A nanobody against a RusA family endodeoxyribonuclease

The target is a RusA family crossover junction endodeoxyribonuclease from Auritidibacter ignavus, possibly one domain of it. The site combines a hydrophobic helical patch, an acidic stretch and neighbouring strands bearing basic residues.

Target sequence: MTPDEILGLPEGYLSLLAQEPSIEFTVPGNPVPKGRPRVTKTGHTYTPERTLNAELAILTAYTKAGGRKHHNKTTRFTVVMIFDLDHRRRVDIDNLQKTVLDGLNKWAWADDTQVTKVHAMKRHVPKGQAKTTITIYQHDPT

Starting nanobody: DVQLQASGGGSVQAGGSLRLSCVASQNLDVGGRNGWYRQVPGSQRERVALIFRTVTDYAGSVEGRFTISRDNAKNSIYLQMNNLKPEDSAVYYCRALIDGVYWGQGTQVTVSS

The two are predicted to dock like this:
């Protein structure tokens, strides 16, 4: 068990605590996993409404917290995601991460390839305490 | 709206102590990077001490002399500053996560030799 796991933190996050993040914010409600695209009666594909609303909620929380649109394609980012779920249904953490990354794409970074590290964990919390906590660090290209 | 009120600054001779308090108007997210920064005119704001769940993190220049604590029932963050040095003179700002990061107005600490 890593020191981070003993403290209920994502693996590798303790090493980041001394660094100042560019932004830190919360998104209320149960984390929503990325849904599969669906097909309309006319043959068009679309993202399910639940997924689109979750992506919008993430972007809205980012901008409310003072997040800016980044046009720079050279900056690199580390993203820390803590998913607090108040239910026990199975949810794959990679699908939760994808909702966050897709919701912030073209805003928190210009291109998803600029995100070079992700530290993520999911936890069970009491009913009514569900949320997602997002912390973003910037660093120079390597 | 959300407000952080910082207090407890003042003037003290080197070797003295001060206790800073920061009271939030809403509940703090204890999982956030909550704590204290300081700034000397002409310099960037620098980290002093953070409390994040059960983890405390101190700048090397204050470790062993400063102690951060939190009282969740009072929405409060405290900084006990002992063995103060002239280099500790700065405006001290509290920082807290609620739905985003908020900053207090600052409280002046002046340490004379």

Numbering is sequential along each chain, not by an antibody scheme. All structures and binding changes are computed predictions, unconfirmed by measurement.

Initially, the binder's R33, Y37 and R95 gather around the target's E20 and E24. CDR2 covers the hydrophobic patch, and the CDR3 backbone pairs with target T26. Each round modifies the current lead, beginning with this design.

Round 1 makes the replacements F52W and R95N, and ranks far lower. Binder F52 had rested against target L9, Y13 and L17, while R95 formed salt bridges with target E20 and E24. The variant has no reliable placement, and either change could be responsible.

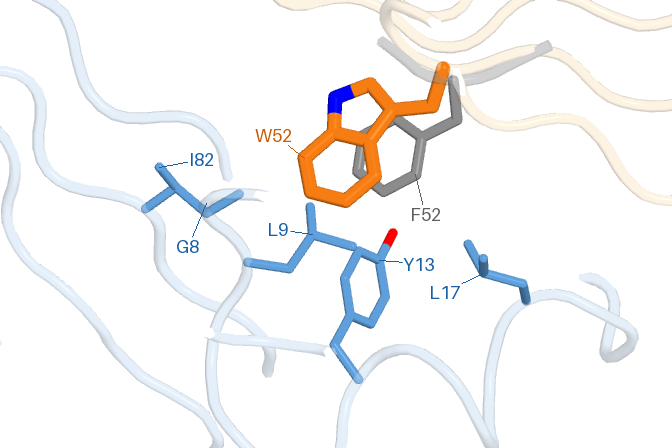
F52W near target L9, Y13 and L17, with the old side chain gray, the new one orange and target residues blue. Each close-up shows one of several predicted models, with close polar atoms joined by dashes; the text counts only contacts that most of the models share.

Round 2 tries R95M alone and gives a much poorer predicted binder. Methionine is long but uncharged, so it cannot keep the salt bridges to target E20 and E24. No convincing complex emerges, suggesting that the positive charge matters.

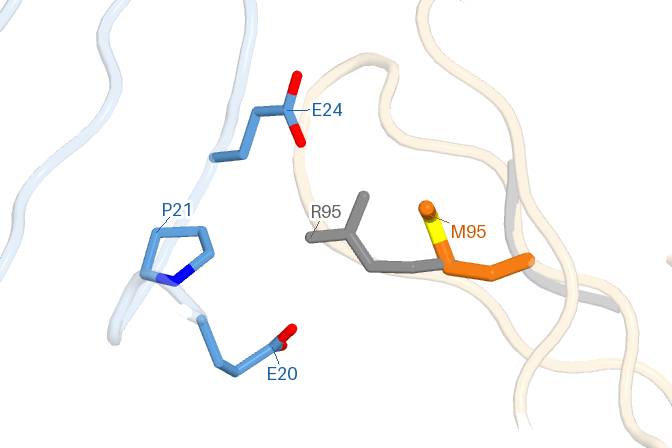
R95M beside target E20, P21 and E24.

Round 3 combines G31N, G32R, D57E and G100I, and the modelled interaction gets far weaker. The original residues at most grazed the target. Replacing three glycines may crowd the interface or restrict the loops, but without a dependable pose the cause stays open.

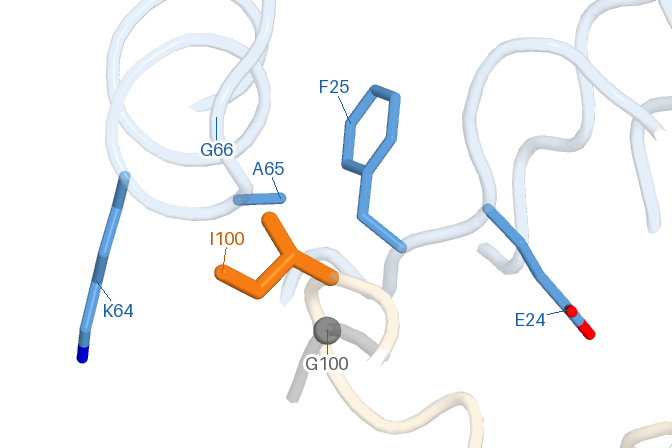
G100I near target E24, F25, K64 and A65.

In round 4, D29N, F52T, L97T and D99P are predicted to destabilize the complex greatly. Binder D29 and D99 had paired with target K131 and K64 respectively, and F52 and L97 supplied packing. Proline might also disturb the backbone hydrogen bond to target T26, though the new geometry is too uncertain to tell.

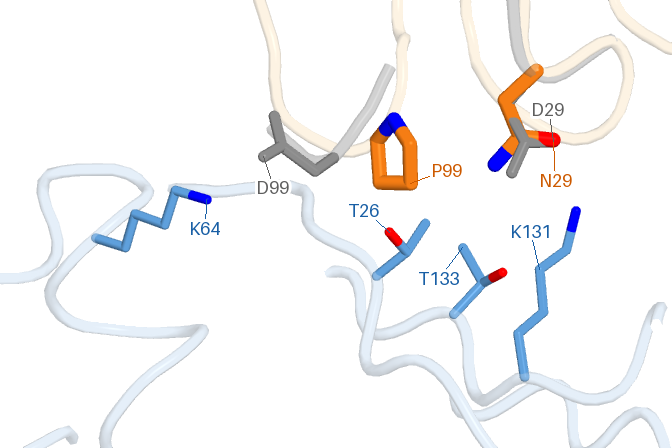
D99P and D29N with target T26, K64, K131 and T133.

Round 5 takes G32R by itself, which ranks far lower. Binder G32 only brushed target E24, yet with arginine the nanobody finds no settled position. The loop probably needs glycine's small size or flexibility, and this replacement could suffice to explain round 3.

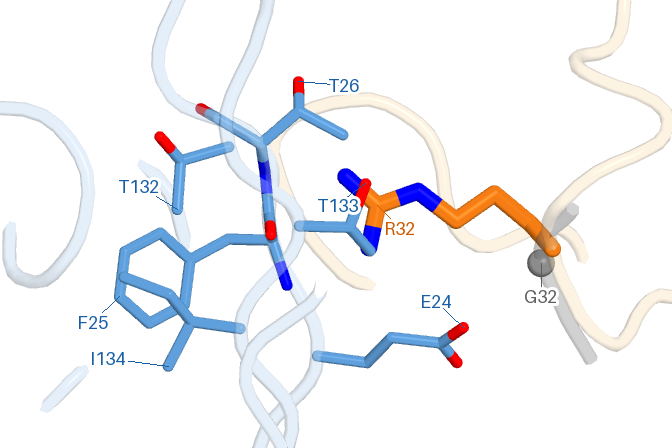
G32R near target E24, T26 and T133.

Round 6 introduces G100R, a better predicted binder that becomes the current lead. Where glycine skimmed the surface, arginine lies against target K64 and A65 and hydrogen-bonds to the K64 backbone. These gains apparently outweigh the loss of binder D99's salt bridge to that lysine.

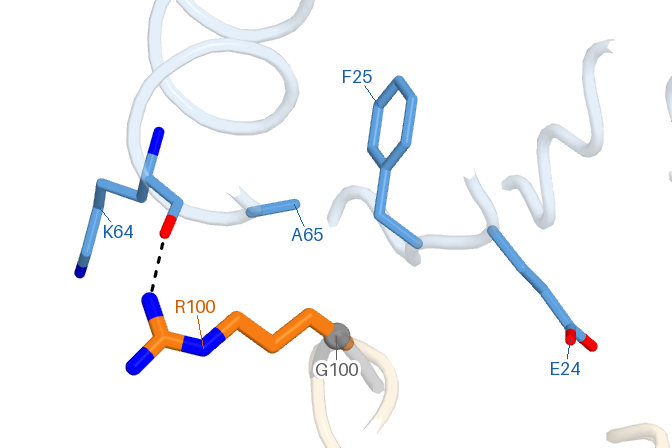
G100R with target E24, F25, K64 and A65.

L50D, in round 7, is predicted to be very harmful. Binder L50 made only glancing contact with target L17, and the variant cannot be placed with confidence. A carboxylate beside this hydrophobic surface may be costly to strip of water.

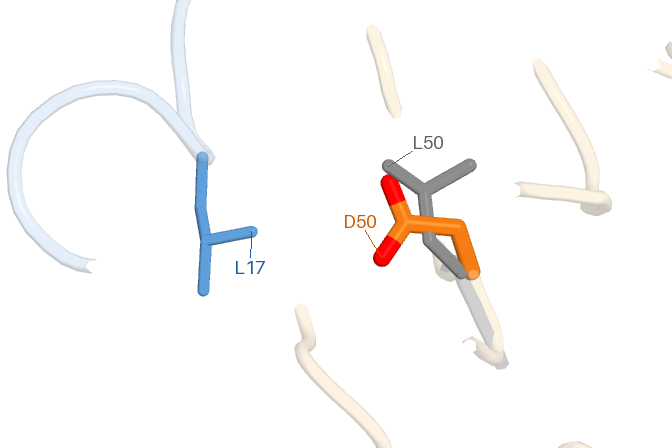
L50D beside target L17.

Round 8 brings F52Y, R53S, V55F and D99T, and the modelled interaction weakens sharply. Binder Y52 retains target L17 but loses L9 and Y13, and S53 gives up packing against target R123. F55 still meets target L7, and T99 preserves the backbone pairing. Binder R33 gains a salt bridge to target E20 but lets go of E24 and Y137, so the losses appear spread across the interface.

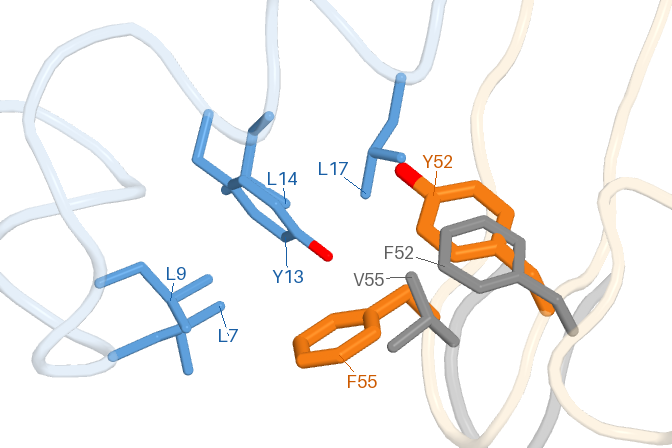
F52Y and V55F among target L7, L9, Y13 and L17.

Round 9, with R33L, F52L, R95F and V101N, ranks far below the current lead. Binder R33 had hydrogen-bonded to target Y137 and the backbone of L17 and Q19. Removing both arginines from the acidic stretch plausibly explains the lack of a clear pose, although the other replacements may contribute.

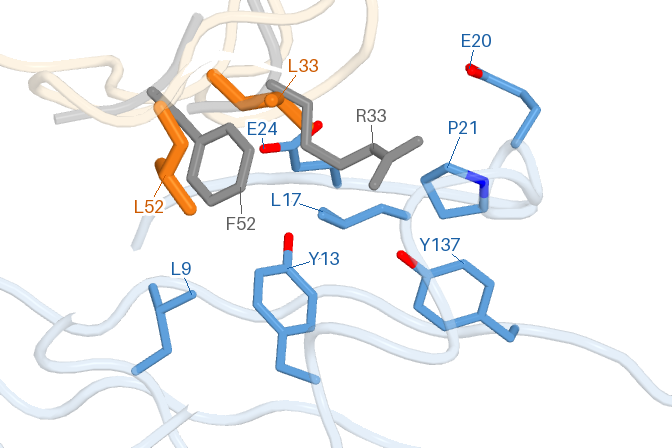
R33L and F52L near target Y13, L17, E20 and E24.

Round 10 pairs D29S with R100D, giving a much poorer predicted binder. Serine cannot keep the salt bridge to target K131, and aspartate cannot donate arginine's hydrogen bond to the target K64 backbone. No trustworthy pose results, and the two effects cannot be separated.

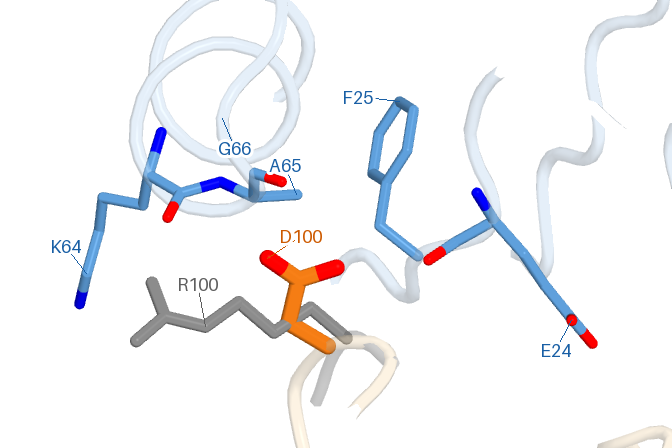
R100D near target E24, K64 and A65.

In round 11, R33G, F52W, D57L and L97F are predicted to be strongly destabilizing. Glycine removes the binder's well-connected R33 side chain, while larger rings replace residues fitted against target Y13 and E24. Lost bonds and crowding are both plausible, but the binding geometry is unresolved.

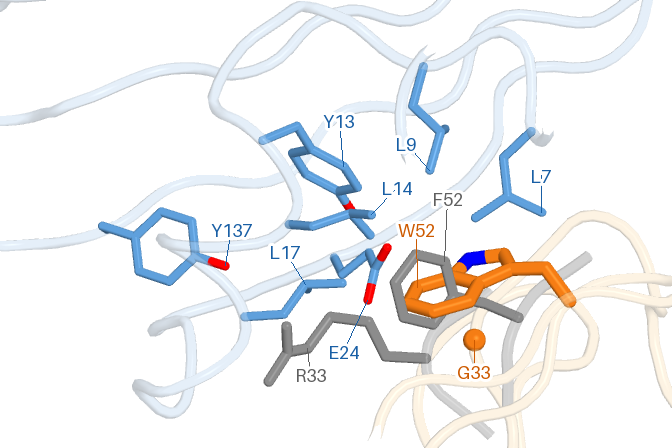
R33G and F52W with target Y13, L17, E24 and Y137.

Round 12 tests R33H with F52L and ranks far lower. Histidine lacks arginine's reach and is mostly neutral, which probably suits the target's acidic stretch poorly. The model offers no firm placement, and the leucine's share is unknown.

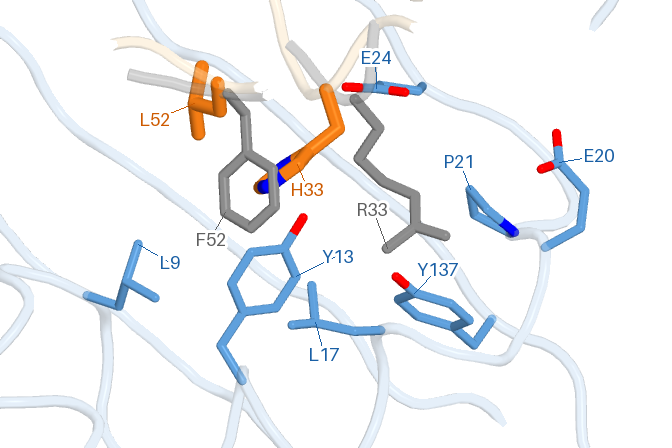
R33H and F52L near target L9, L17, E20 and Y137.

Round 13 makes D29N and R53L, and the modelled interaction gets much stronger, so both are carried forward. Binder N29 trades the salt bridge with target K131 for packing against it and hydrogen bonds to target T26 and T133. L53 removes a positive charge from beside target R123 and nestles against that residue and M121. Meanwhile, binder R33 gains salt bridges to target E20 and E24, as R95 loses its bridge to E20. Relieved repulsion and new hydrogen bonds may both help; neither replacement is tested alone.

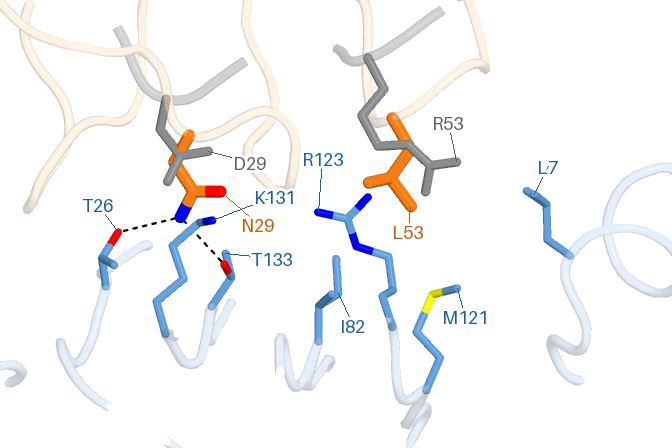
R53L and D29N with target T26, M121, R123, K131 and T133.

Round 14 combines L28I, G31S, F52V and V101Y, which together rank higher and become the current lead. Binder S31 settles against target I82 and T133, and Y101 adds a hydrogen bond to target E24. V52 surrenders most of phenylalanine's packing, and I28 makes no lasting contact. Elsewhere, binder T54 bonds to the target L7 backbone, R33 regains target Y137 and R95 regains target E20, though both arginines lose their E24 salt bridges. The gains seem to cover the losses, with no single replacement clearly responsible.

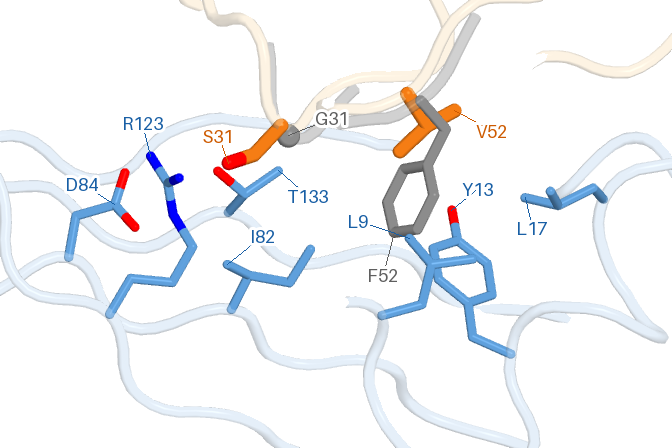
F52V and G31S with target L9, Y13, L17, I82 and T133.

G32L and R33W, in round 15, are predicted to be very harmful. Tryptophan cannot reproduce arginine's salt bridge with target E20, and leucine adds bulk where round 5 suggests glycine is needed. The nanobody no longer adopts a well-defined position.

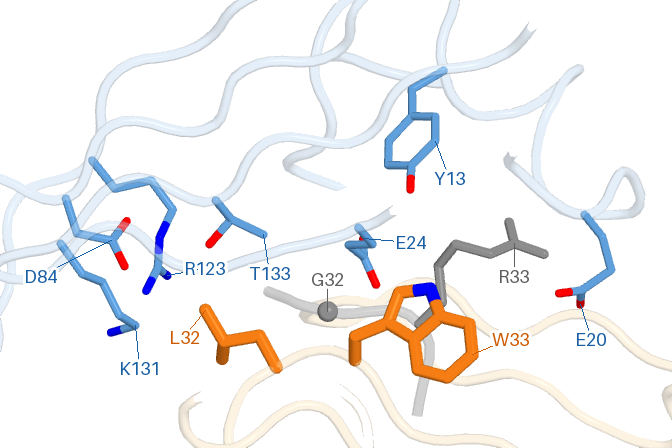
R33W and G32L near target Y13, E20, E24 and T133.

Round 16 applies S31G, L97R, R100N and Y101L, yielding a far poorer predicted binder. The replaced side chains had lain against target I82, T133, E24 and A65, and leucine cannot keep tyrosine's hydrogen bond to E24. With no credible pose, the contacts do not single out a cause.

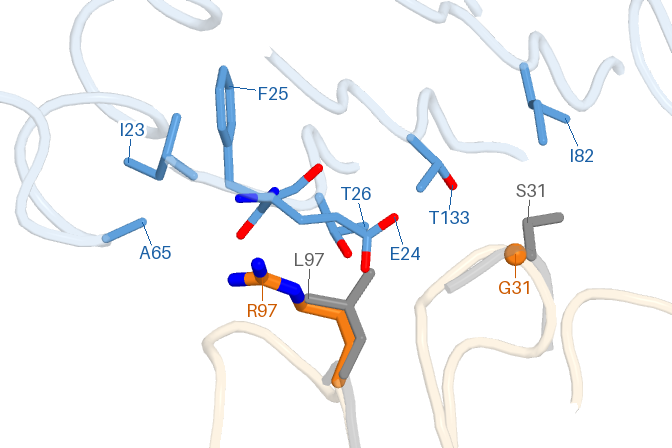
L97R and S31G near target E24, T26, I82 and T133.

The best design overall comes from round 14, carrying L28I, D29N, G31S, F52V, R53L, G100R and V101Y. It ranks far above the start, and its interface is confidently predicted.

Final nanobody: DVQLQASGGGSVQAGGSLRLSCVASQNINVSGRNGWYRQVPGSQRERVALIVLTVTDYAGSVEGRFTISRDNAKNSIYLQMNNLKPEDSAVYYCRALIDRYYWGQGTQVTVSS

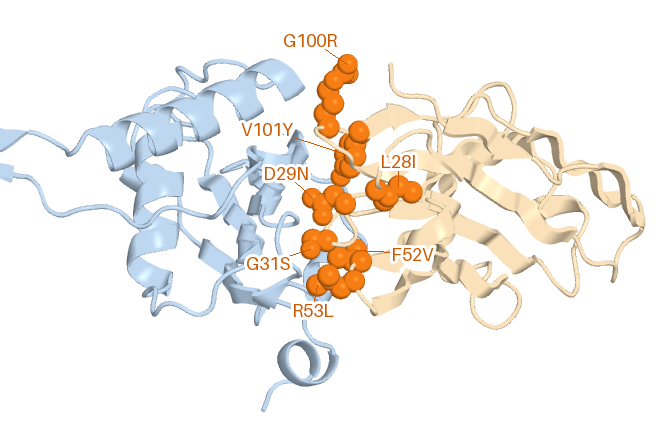
The whole final complex, with the target pale blue, the binder pale orange and side chains that differ from the start as orange spheres.

The predictions favor binder arginines at 33 and 95 facing the target's acidic stretch, with tyrosines at 37 and 101 hydrogen-bonding to target E20 and E24 respectively. They also favor arginine at binder position 100, beside target A65, and retain the backbone pairing of position 99 with target T26. On evidence from combined replacements, they prefer a binder with asparagine at 29, serine at 31 and leucine rather than a positive charge at 53, next to target R123. CDR2 stays hydrophobic toward the target's leucines, although position 52 need not be aromatic. In the binder, they argue against bulk at 32, an acid at 50, and giving up either R33 or R95.